The surface this binder covers on its target, a MarR family transcriptional regulator from Coriobacteriales, spans several helices and a glycine-rich loop, with hydrophobic side chains lying among histidines, lysines and arginines. The binder is a 75-residue minibinder with four helices. All structures and outcomes here were computed, and none was measured.

Target sequence: MCTIIGDESSETLPNGSAATTGANASDSPEDALARRLLAGLGYCGHFMHFHGGGRSGKAPIICLIAKHGGQMSQQELGSFFELKPGSLSEVLAKIETAGLIERTRNPEDRRQLTIRLTEKGIAEAARDQEERILFRRRAFDCLTVEEQEQLAEMLEKIRTRWEELA

Starting binder: EEFSIYDFGDSEEGIRLGARLFLLYMVRWFGPDDLSVEEQRRIVKSLARSRSLRIYFFFFREASRNPSLYESFFQ

The two are predicted to dock like this:
Amino acid sequence: MCTIIGDESSETLPNGSAATTGANASDSPEDALARRLLAGLGYCGHFMHFHGGGRSGKAPIICLIAKHGGQMSQQELGSFFELKPGSLSEVLAKIETAGLIERTRNPEDRRQLTIRLTEKGIAEAARDQEERILFRRRAFDCLTVEEQEQLAEMLEKIRTRWEELA
Amino acid sequence: EEFSIYDFGDSEEGIRLGARLFLLYMVRWFGPDDLSVEEQRRIVKSLARSRSLRIYFFFFREASRNPSLYESFFQ
């Protein structure tokens, strides 16, 4: 994963140009094209997060339990997230109220809860997986395969360059 | 569906849960389909060390809480 090191200084780039027109920077064809490219990339990231399921509080949990065979102890979930077991109680209660899991006491340790997907929970985890597959198949179908390959190459070049600038 | 990764409050543990769910989403959507739970755990732990992904999590959290503030960012 590429990491961009943030600038810790408090430099304010447009500060000095508020009274003068920033038009010289914004009028440049190169600057205008760069802003258009950055806006396009930013919109795609925004879309995935706000409309593509990136905010879901329940989907990652039920899908994780499904991958673990349909059940996990609350201790195992806590360990996965590096959280105290009690910190999960509210989120698990919400998922249980939605009918996606059941919680029962562990017969070998009554202080520990076993979290099991219901039939509805299993179906919803499967739907989430199907949505991911469908998205990959349809997300770029406005482009030909050749255009998709060219785009992938251009994004790789950009990633390499941005890593150098960091 | 009715609650988000941002609904766990501002405590250190609430933020950690939300951030880990965000990273698990990334692993599921951009990674291989056949990762085991332990492989996902290792990848999420490694990504959690990323300062840039942490900054993106907080950025999206603020955008989710104040959509009008960030609306012009995407025009």

The first mutant changed the binder's alanine 19 to phenylalanine and lysine 45 to glutamine. Ala19 had no lasting target contact, and Lys45 only grazed the target's Glu82. The pair seemed to enhance predicted affinity and was carried forward. Phe19 stayed off the interface, while Gln45 lay against the target's Glu82 and hydrogen-bonded to the backbone of its Ser79 and Phe80. An amide plausibly suits that exposed backbone, though neither mutation was tested alone.

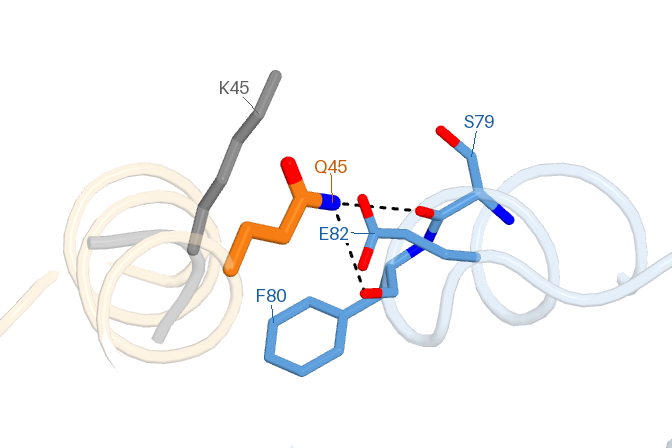
Lysine 45 to glutamine beside target Ser79, Phe80 and Glu82, with the old side chain gray, the new one orange and target residues blue. Here and below, any dashes link polar atoms that lie close in one sampled model; the text counts only contacts that most of the models share.

Next came phenylalanine 3 to tryptophan with leucine 21 to lysine. Phe3 had shared a backbone hydrogen bond with the target's Gly57 and touched its Lys58, Val91, Lys94 and Ile95; Leu21 had covered target Pro60, Ile61 and Phe81. Modelled binding strength seemed far lower than for the best design so far. Trp3 lost target Gly57 and Val91, and Lys21 bonded to the Gly57 backbone but left Pro60 and Ile61. A charge in that greasy patch and an oversized ring could both have hurt.

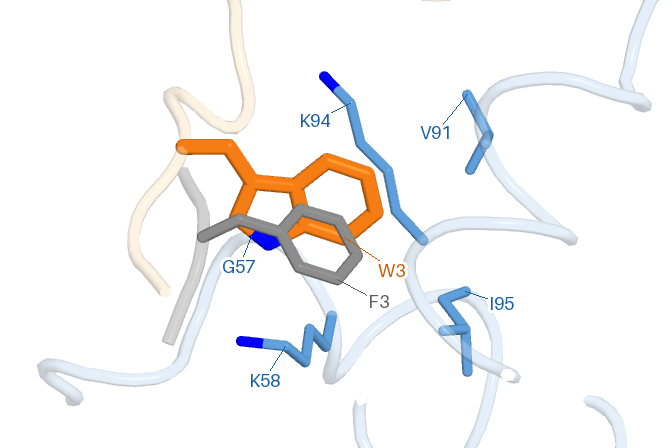
Phenylalanine 3 to tryptophan among target Gly57, Lys58, Val91, Lys94 and Ile95.

Arginine 16 to valine and glutamine 40 to arginine replaced residues resting on the target's Leu83 and Phe80, respectively. With both mutations, the complex was predicted to be less stable. Val16 still reached Leu83, but Arg40 left Phe80 for the target's Lys67, where repulsion between positive charges may have contributed.

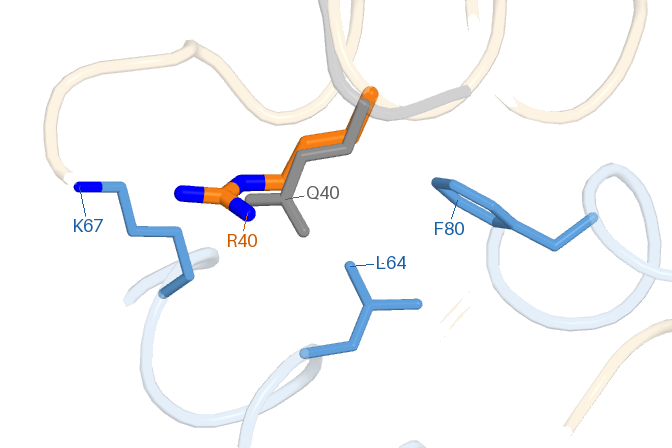
Glutamine 40 to arginine near target Leu64, Lys67 and Phe80.

Phenylalanine 73 to leucine altered a fourth-helix residue with no consistent target contact. The complex was expected to form about as readily, and the mutation was not kept. Leu73 merely brushed the target's Ala39, presumably too lightly to matter.

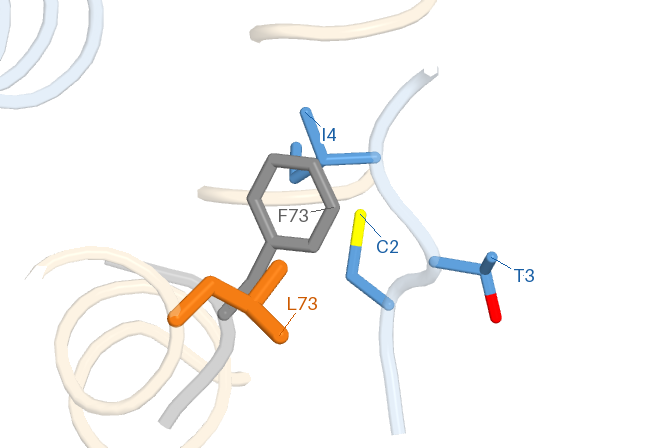
Phenylalanine 73 to leucine, shown with target Cys2, Thr3 and Ile4.

Valine 37 to glutamine changed a second-helix residue nestled among the target's Leu64, Lys67, His68 and Phe80. This mutant's affinity was estimated to be lower than that of the best design so far. Of those neighbours, Gln37 retained only His68, which suggests that a polar amide is a poor match for this largely nonpolar patch.

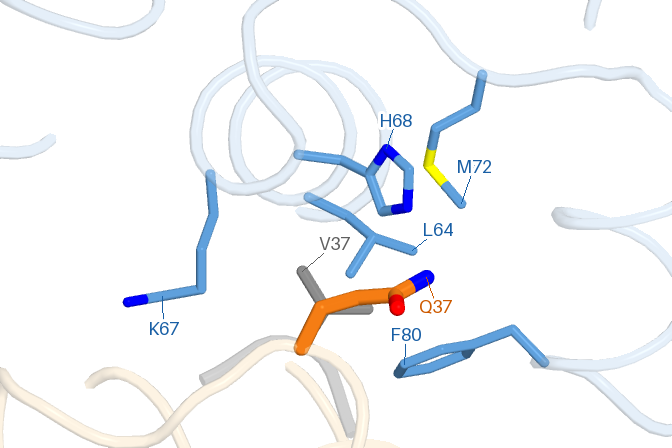
Valine 37 to glutamine among target Leu64, Lys67, His68, Met72 and Phe80.

Arginine 20 to methionine came with arginine 41 to leucine. Arg20 had lain on the target's Phe81, bonded to its backbone and formed a salt bridge with target Glu82; Arg41 had touched target Phe80. The mutations seemed to diminish computed affinity. Both new side chains kept their aromatic neighbours, but methionine could supply neither the hydrogen bond nor the salt bridge, a likely part of the cost.

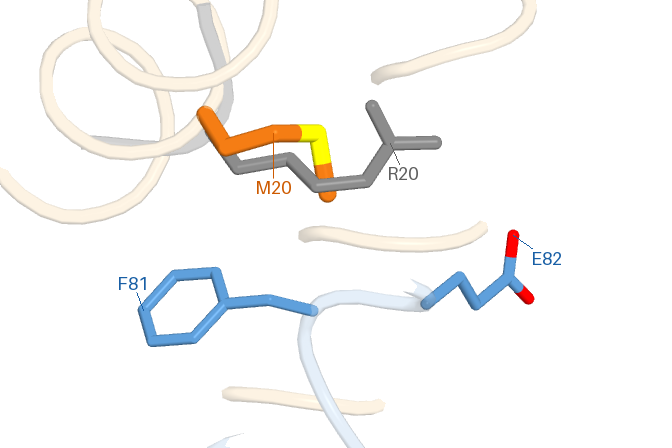
Arginine 20 to methionine beside target Phe81 and Glu82.

Another mutant combined phenylalanine 8 to lysine with valine 37 to isoleucine. Phe8 had leaned on the target's Val91, and Val37 on the patch around target Leu64. Predicted binding strength seemed far below that of the best design so far. Lys8 still touched Val91 but sat near the target's like-charged Lys94, while Ile37 lost Leu64. Either change could have been responsible.

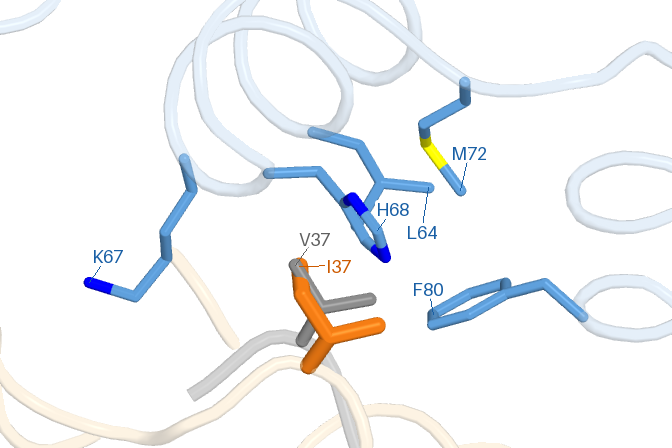
Valine 37 to isoleucine among target Leu64, Lys67, His68, Met72 and Phe80.

Glutamate 13 to phenylalanine replaced a first-helix residue that touched the target's Lys84 and hydrogen-bonded to its Ser87. With this mutation, the modelled complex was less stable. Phe13 rested on target Leu83 instead, and that nonpolar contact apparently did not repay the loss of a polar partner for the serine.

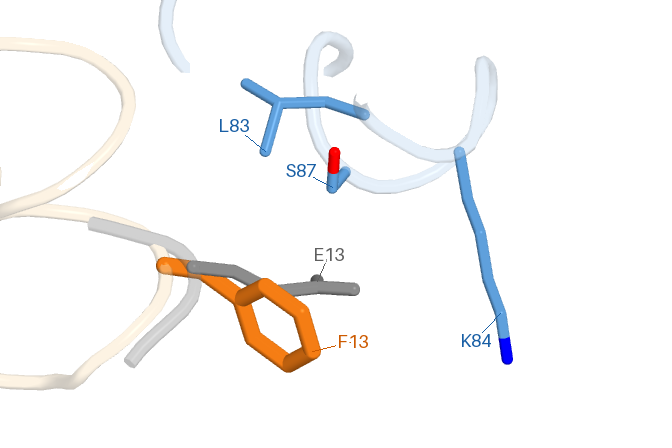
Glutamate 13 to phenylalanine near target Leu83, Lys84 and Ser87.

Phenylalanine 8 to leucine was paired with tyrosine 25 to glutamine. Phe8 had touched the target's Val91; Tyr25 had lain across target Gly53 and Gly54 and bonded to the backbone of target Met48. The complex was predicted to form more readily, and both mutations were kept. Leu8 hardly reached Val91, while Gln25 hydrogen-bonded to the Gly53 backbone and touched target Pro60. Glycines leave their backbone accessible, which may suit a slender amide, although the gain belongs to the pair.

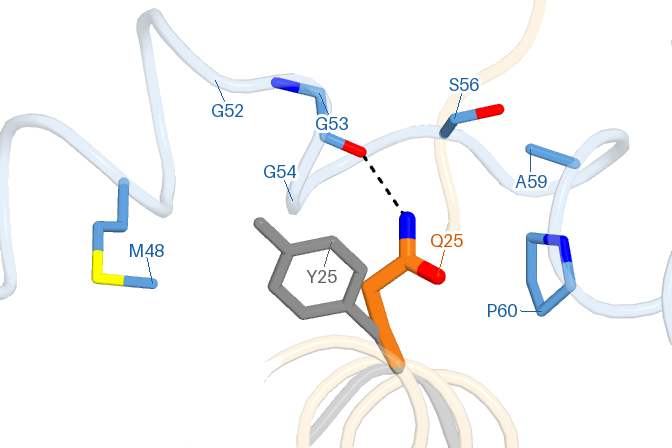
Tyrosine 25 to glutamine with target Met48, Gly53, Gly54 and Pro60.

Phenylalanine 60 to leucine changed a third-helix residue lying against the target's His49 and Phe50. Affinity was estimated to be higher than for the best design so far, so this was carried forward too. Leu60 kept both partners, while the binder's Tyr6 moved from His49 to Phe50. The smaller side chain may have let its neighbours settle better, but the contacts give no clear explanation.

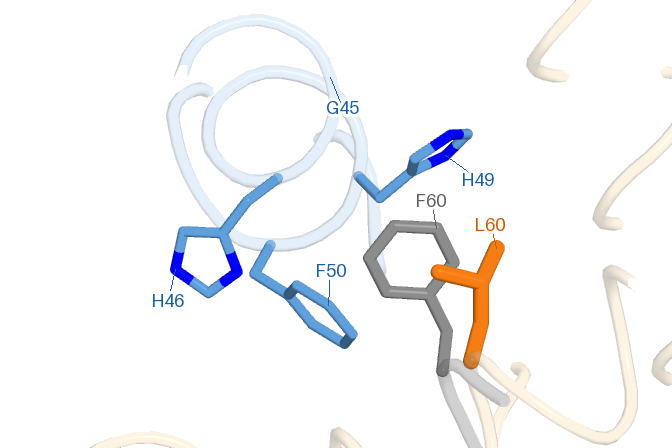
Phenylalanine 60 to leucine beside target Gly45, His46, His49 and Phe50.

Then came serine 4 to tryptophan with arginine 28 to tyrosine. Ser4 had skimmed the target's Arg55 and Gly57; Arg28 had touched target Pro60, Cys63 and Arg132 and formed a salt bridge with target Asp128. Together they seemed to diminish predicted affinity. Trp4 lay on target Arg55 and Ser56, and Tyr28 bonded to the backbone of target Pro60 and Leu64. Losing the salt bridge may have outweighed those additions.

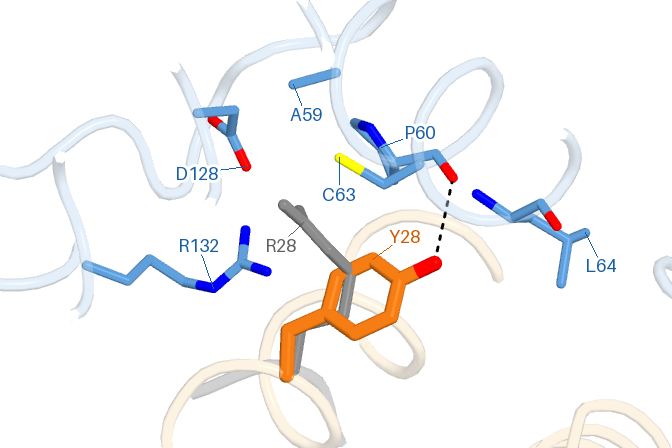
Arginine 28 to tyrosine among target Pro60, Cys63, Leu64, Asp128 and Arg132.

Tryptophan 29 to glutamine and tyrosine 70 to threonine exchanged aromatic rings for smaller polar groups. Trp29 had covered the target's Met48 and Phe135, and Tyr70 the target's His46 and Phe50. Computed binding strength seemed lower than for the best design so far. Gln29 made only glancing contacts and Thr70 kept just His46, so reduced hydrophobic burial at either site is a reasonable explanation.

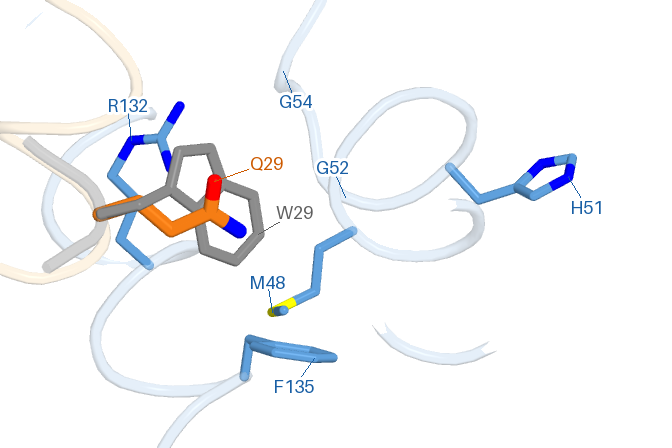
Tryptophan 29 to glutamine near target Met48, Gly52, Arg132 and Phe135.

Arginine 41 to lysine altered a residue resting on the target's Phe80. The complex was predicted to be about as stable as before, and arginine stayed. Lys41 kept Phe80 and added a hydrogen bond to target Ser79, perhaps worth little because such bonds compete with water.

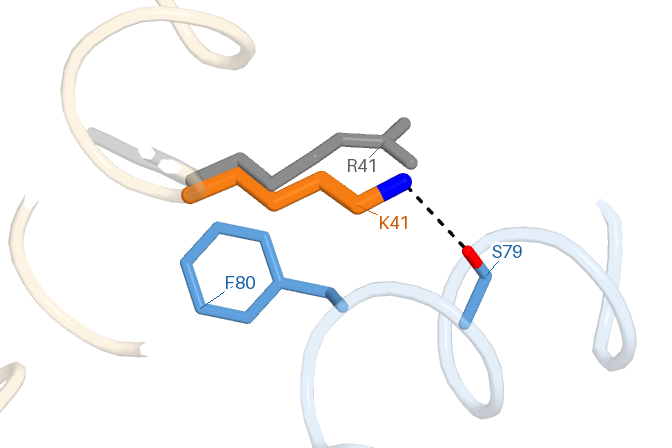
Arginine 41 to lysine beside target Ser79 and Phe80.

Leucine 17 to tryptophan came with valine 37 to serine. Leu17 had sat against the target's Leu83, Leu88 and Val91, and Val37 against the target's Leu64, Lys67, His68 and Phe80. The complex was expected to form less readily. Trp17 extended to target Ile61 and Phe81 and bonded to the backbone of target Ser87, whereas Ser37 held only His68, with a hydrogen bond. That retreat resembled the one seen with glutamine at 37, though crowding by the tryptophan cannot be excluded.

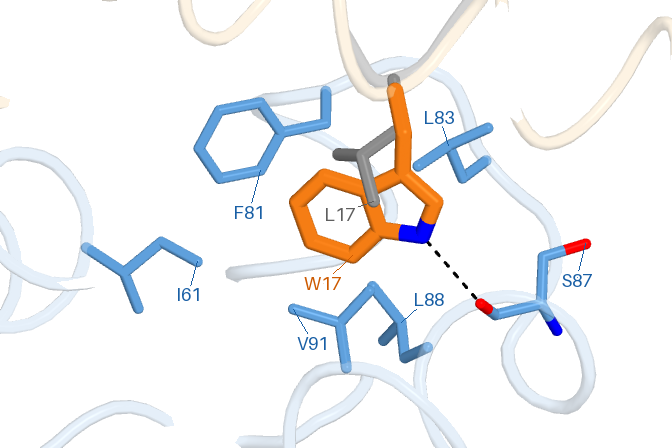
Leucine 17 to tryptophan among target Ile61, Phe81, Leu83, Ser87, Leu88 and Val91.

Tyrosine 6 to glutamine was combined with glutamine 25 to phenylalanine. Tyr6 had touched the target's Phe50 and Arg55, while Gln25 by then bonded to the backbone of target Gly53 and Gly54. Affinity was estimated to be far lower than that of the best design so far. Gln6 scarcely met the target, and Phe25 lay on both glycines and target Met48 without hydrogen bonding. Lost packing at 6 and lost backbone bonds at 25 may both have counted.

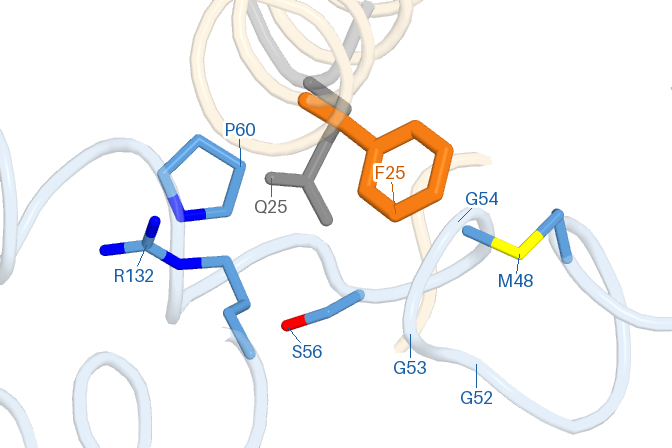
Glutamine 25 to phenylalanine with target Met48, Gly53, Gly54 and Pro60.

Valine 37 to phenylalanine enlarged the side chain facing the target's Leu64, Lys67, His68 and Phe80. It seemed to leave predicted affinity intact, and valine was retained. Phe37 held all those partners and reached target Met72. Glutamine, isoleucine and serine had each lost Leu64, so preserving that contact may matter more than adding bulk.

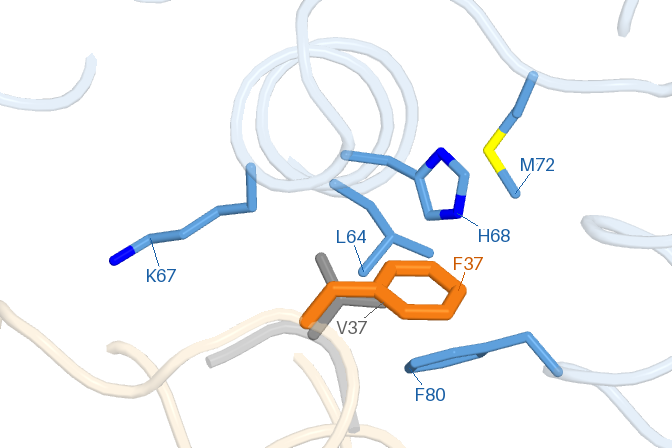
Valine 37 to phenylalanine among target Leu64, Lys67, His68, Met72 and Phe80.

Isoleucine 5 to glutamine came with phenylalanine 22 to tyrosine. Ile5 had lain against the target's Arg55, bonding backbone to backbone, and Phe22 had touched target His49. Modelled binding strength seemed level with the best design so far, and neither mutation was kept. Gln5 bonded instead to the backbone of target Gly54 and Ser56, while Tyr22 stayed on His49, apparently an even trade.

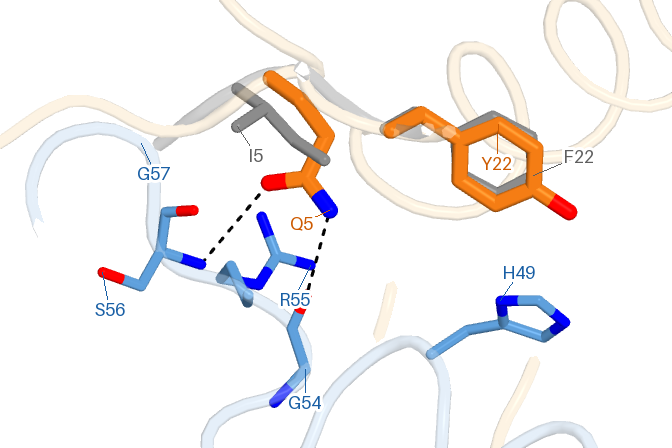
Isoleucine 5 to glutamine and phenylalanine 22 to tyrosine near target His49, Gly54, Arg55 and Ser56.

Glutamate 2 to leucine was tried with phenylalanine 73 to leucine. Glu2 had hydrogen-bonded to the target's Ser56 and formed a salt bridge with its Lys58; Phe73 still lacked a regular partner. The complex was predicted to form more readily, and both were kept. Leu2 settled against target Lys58, Ile95 and Ala98, while Leu73 again just brushed target Ala39. Since Leu73 alone had been neutral in an earlier background, Leu2 probably supplied the gain by covering nonpolar surface.

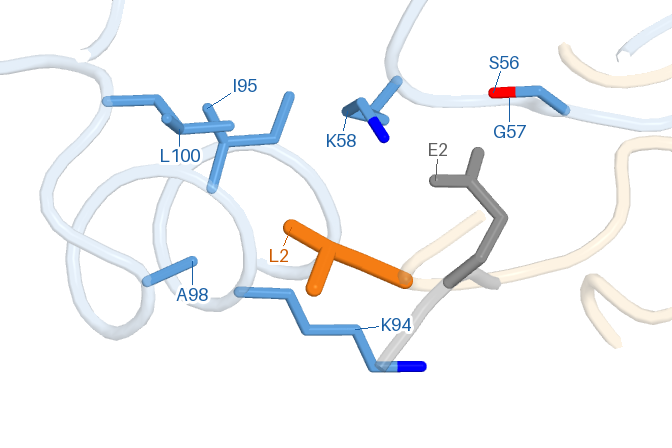
Glutamate 2 to leucine near target Ser56, Lys58, Ile95 and Ala98.

That mutant was the best overall, with a confidently modelled interface and a predicted ranking far above the start. It carried Leu2, Leu8, Phe19, Gln25, Gln45, Leu60 and Leu73.

Final binder: ELFSIYDLGDSEEGIRLGFRLFLLQMVRWFGPDDLSVEEQRRIVQSLARSRSLRIYFFFLREASRNPSLYESLFQ

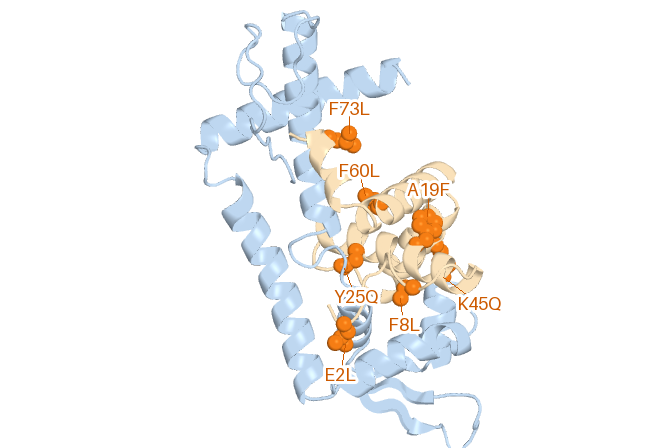
The whole final complex, with the target pale blue, the binder pale orange and side chains that differ from the start as orange spheres.

For this target, the predictions favor hydrophobic side chains of fitting size. On the binder, that means Leu2 and Phe3 by the target's Ile95, leucines at 17 and 21 along the first helix, Trp29 against target Met48 and Phe135, and valine or phenylalanine at 37 reaching target Leu64. Around the target's His46, His49 and Phe50, they favor leucine over phenylalanine at binder position 60, with tyrosines retained at 6 and 70.

Where the target offers backbone or polar groups, they favor polar binder residues: glutamines at 25 and 45 for backbone hydrogen bonds, Glu13 for target Ser87, and Arg20 and Arg28 for target Glu82 and Asp128. They disfavor positive charges added beside the target's Lys67 or Lys94, polar side chains at binder positions 21, 29 and 37, and bulky rings that displace hydrogen bonds or salt bridges. The preferences at 13, 37 and 60 rest on single mutations, while most others were inferred from pairs and are less certain.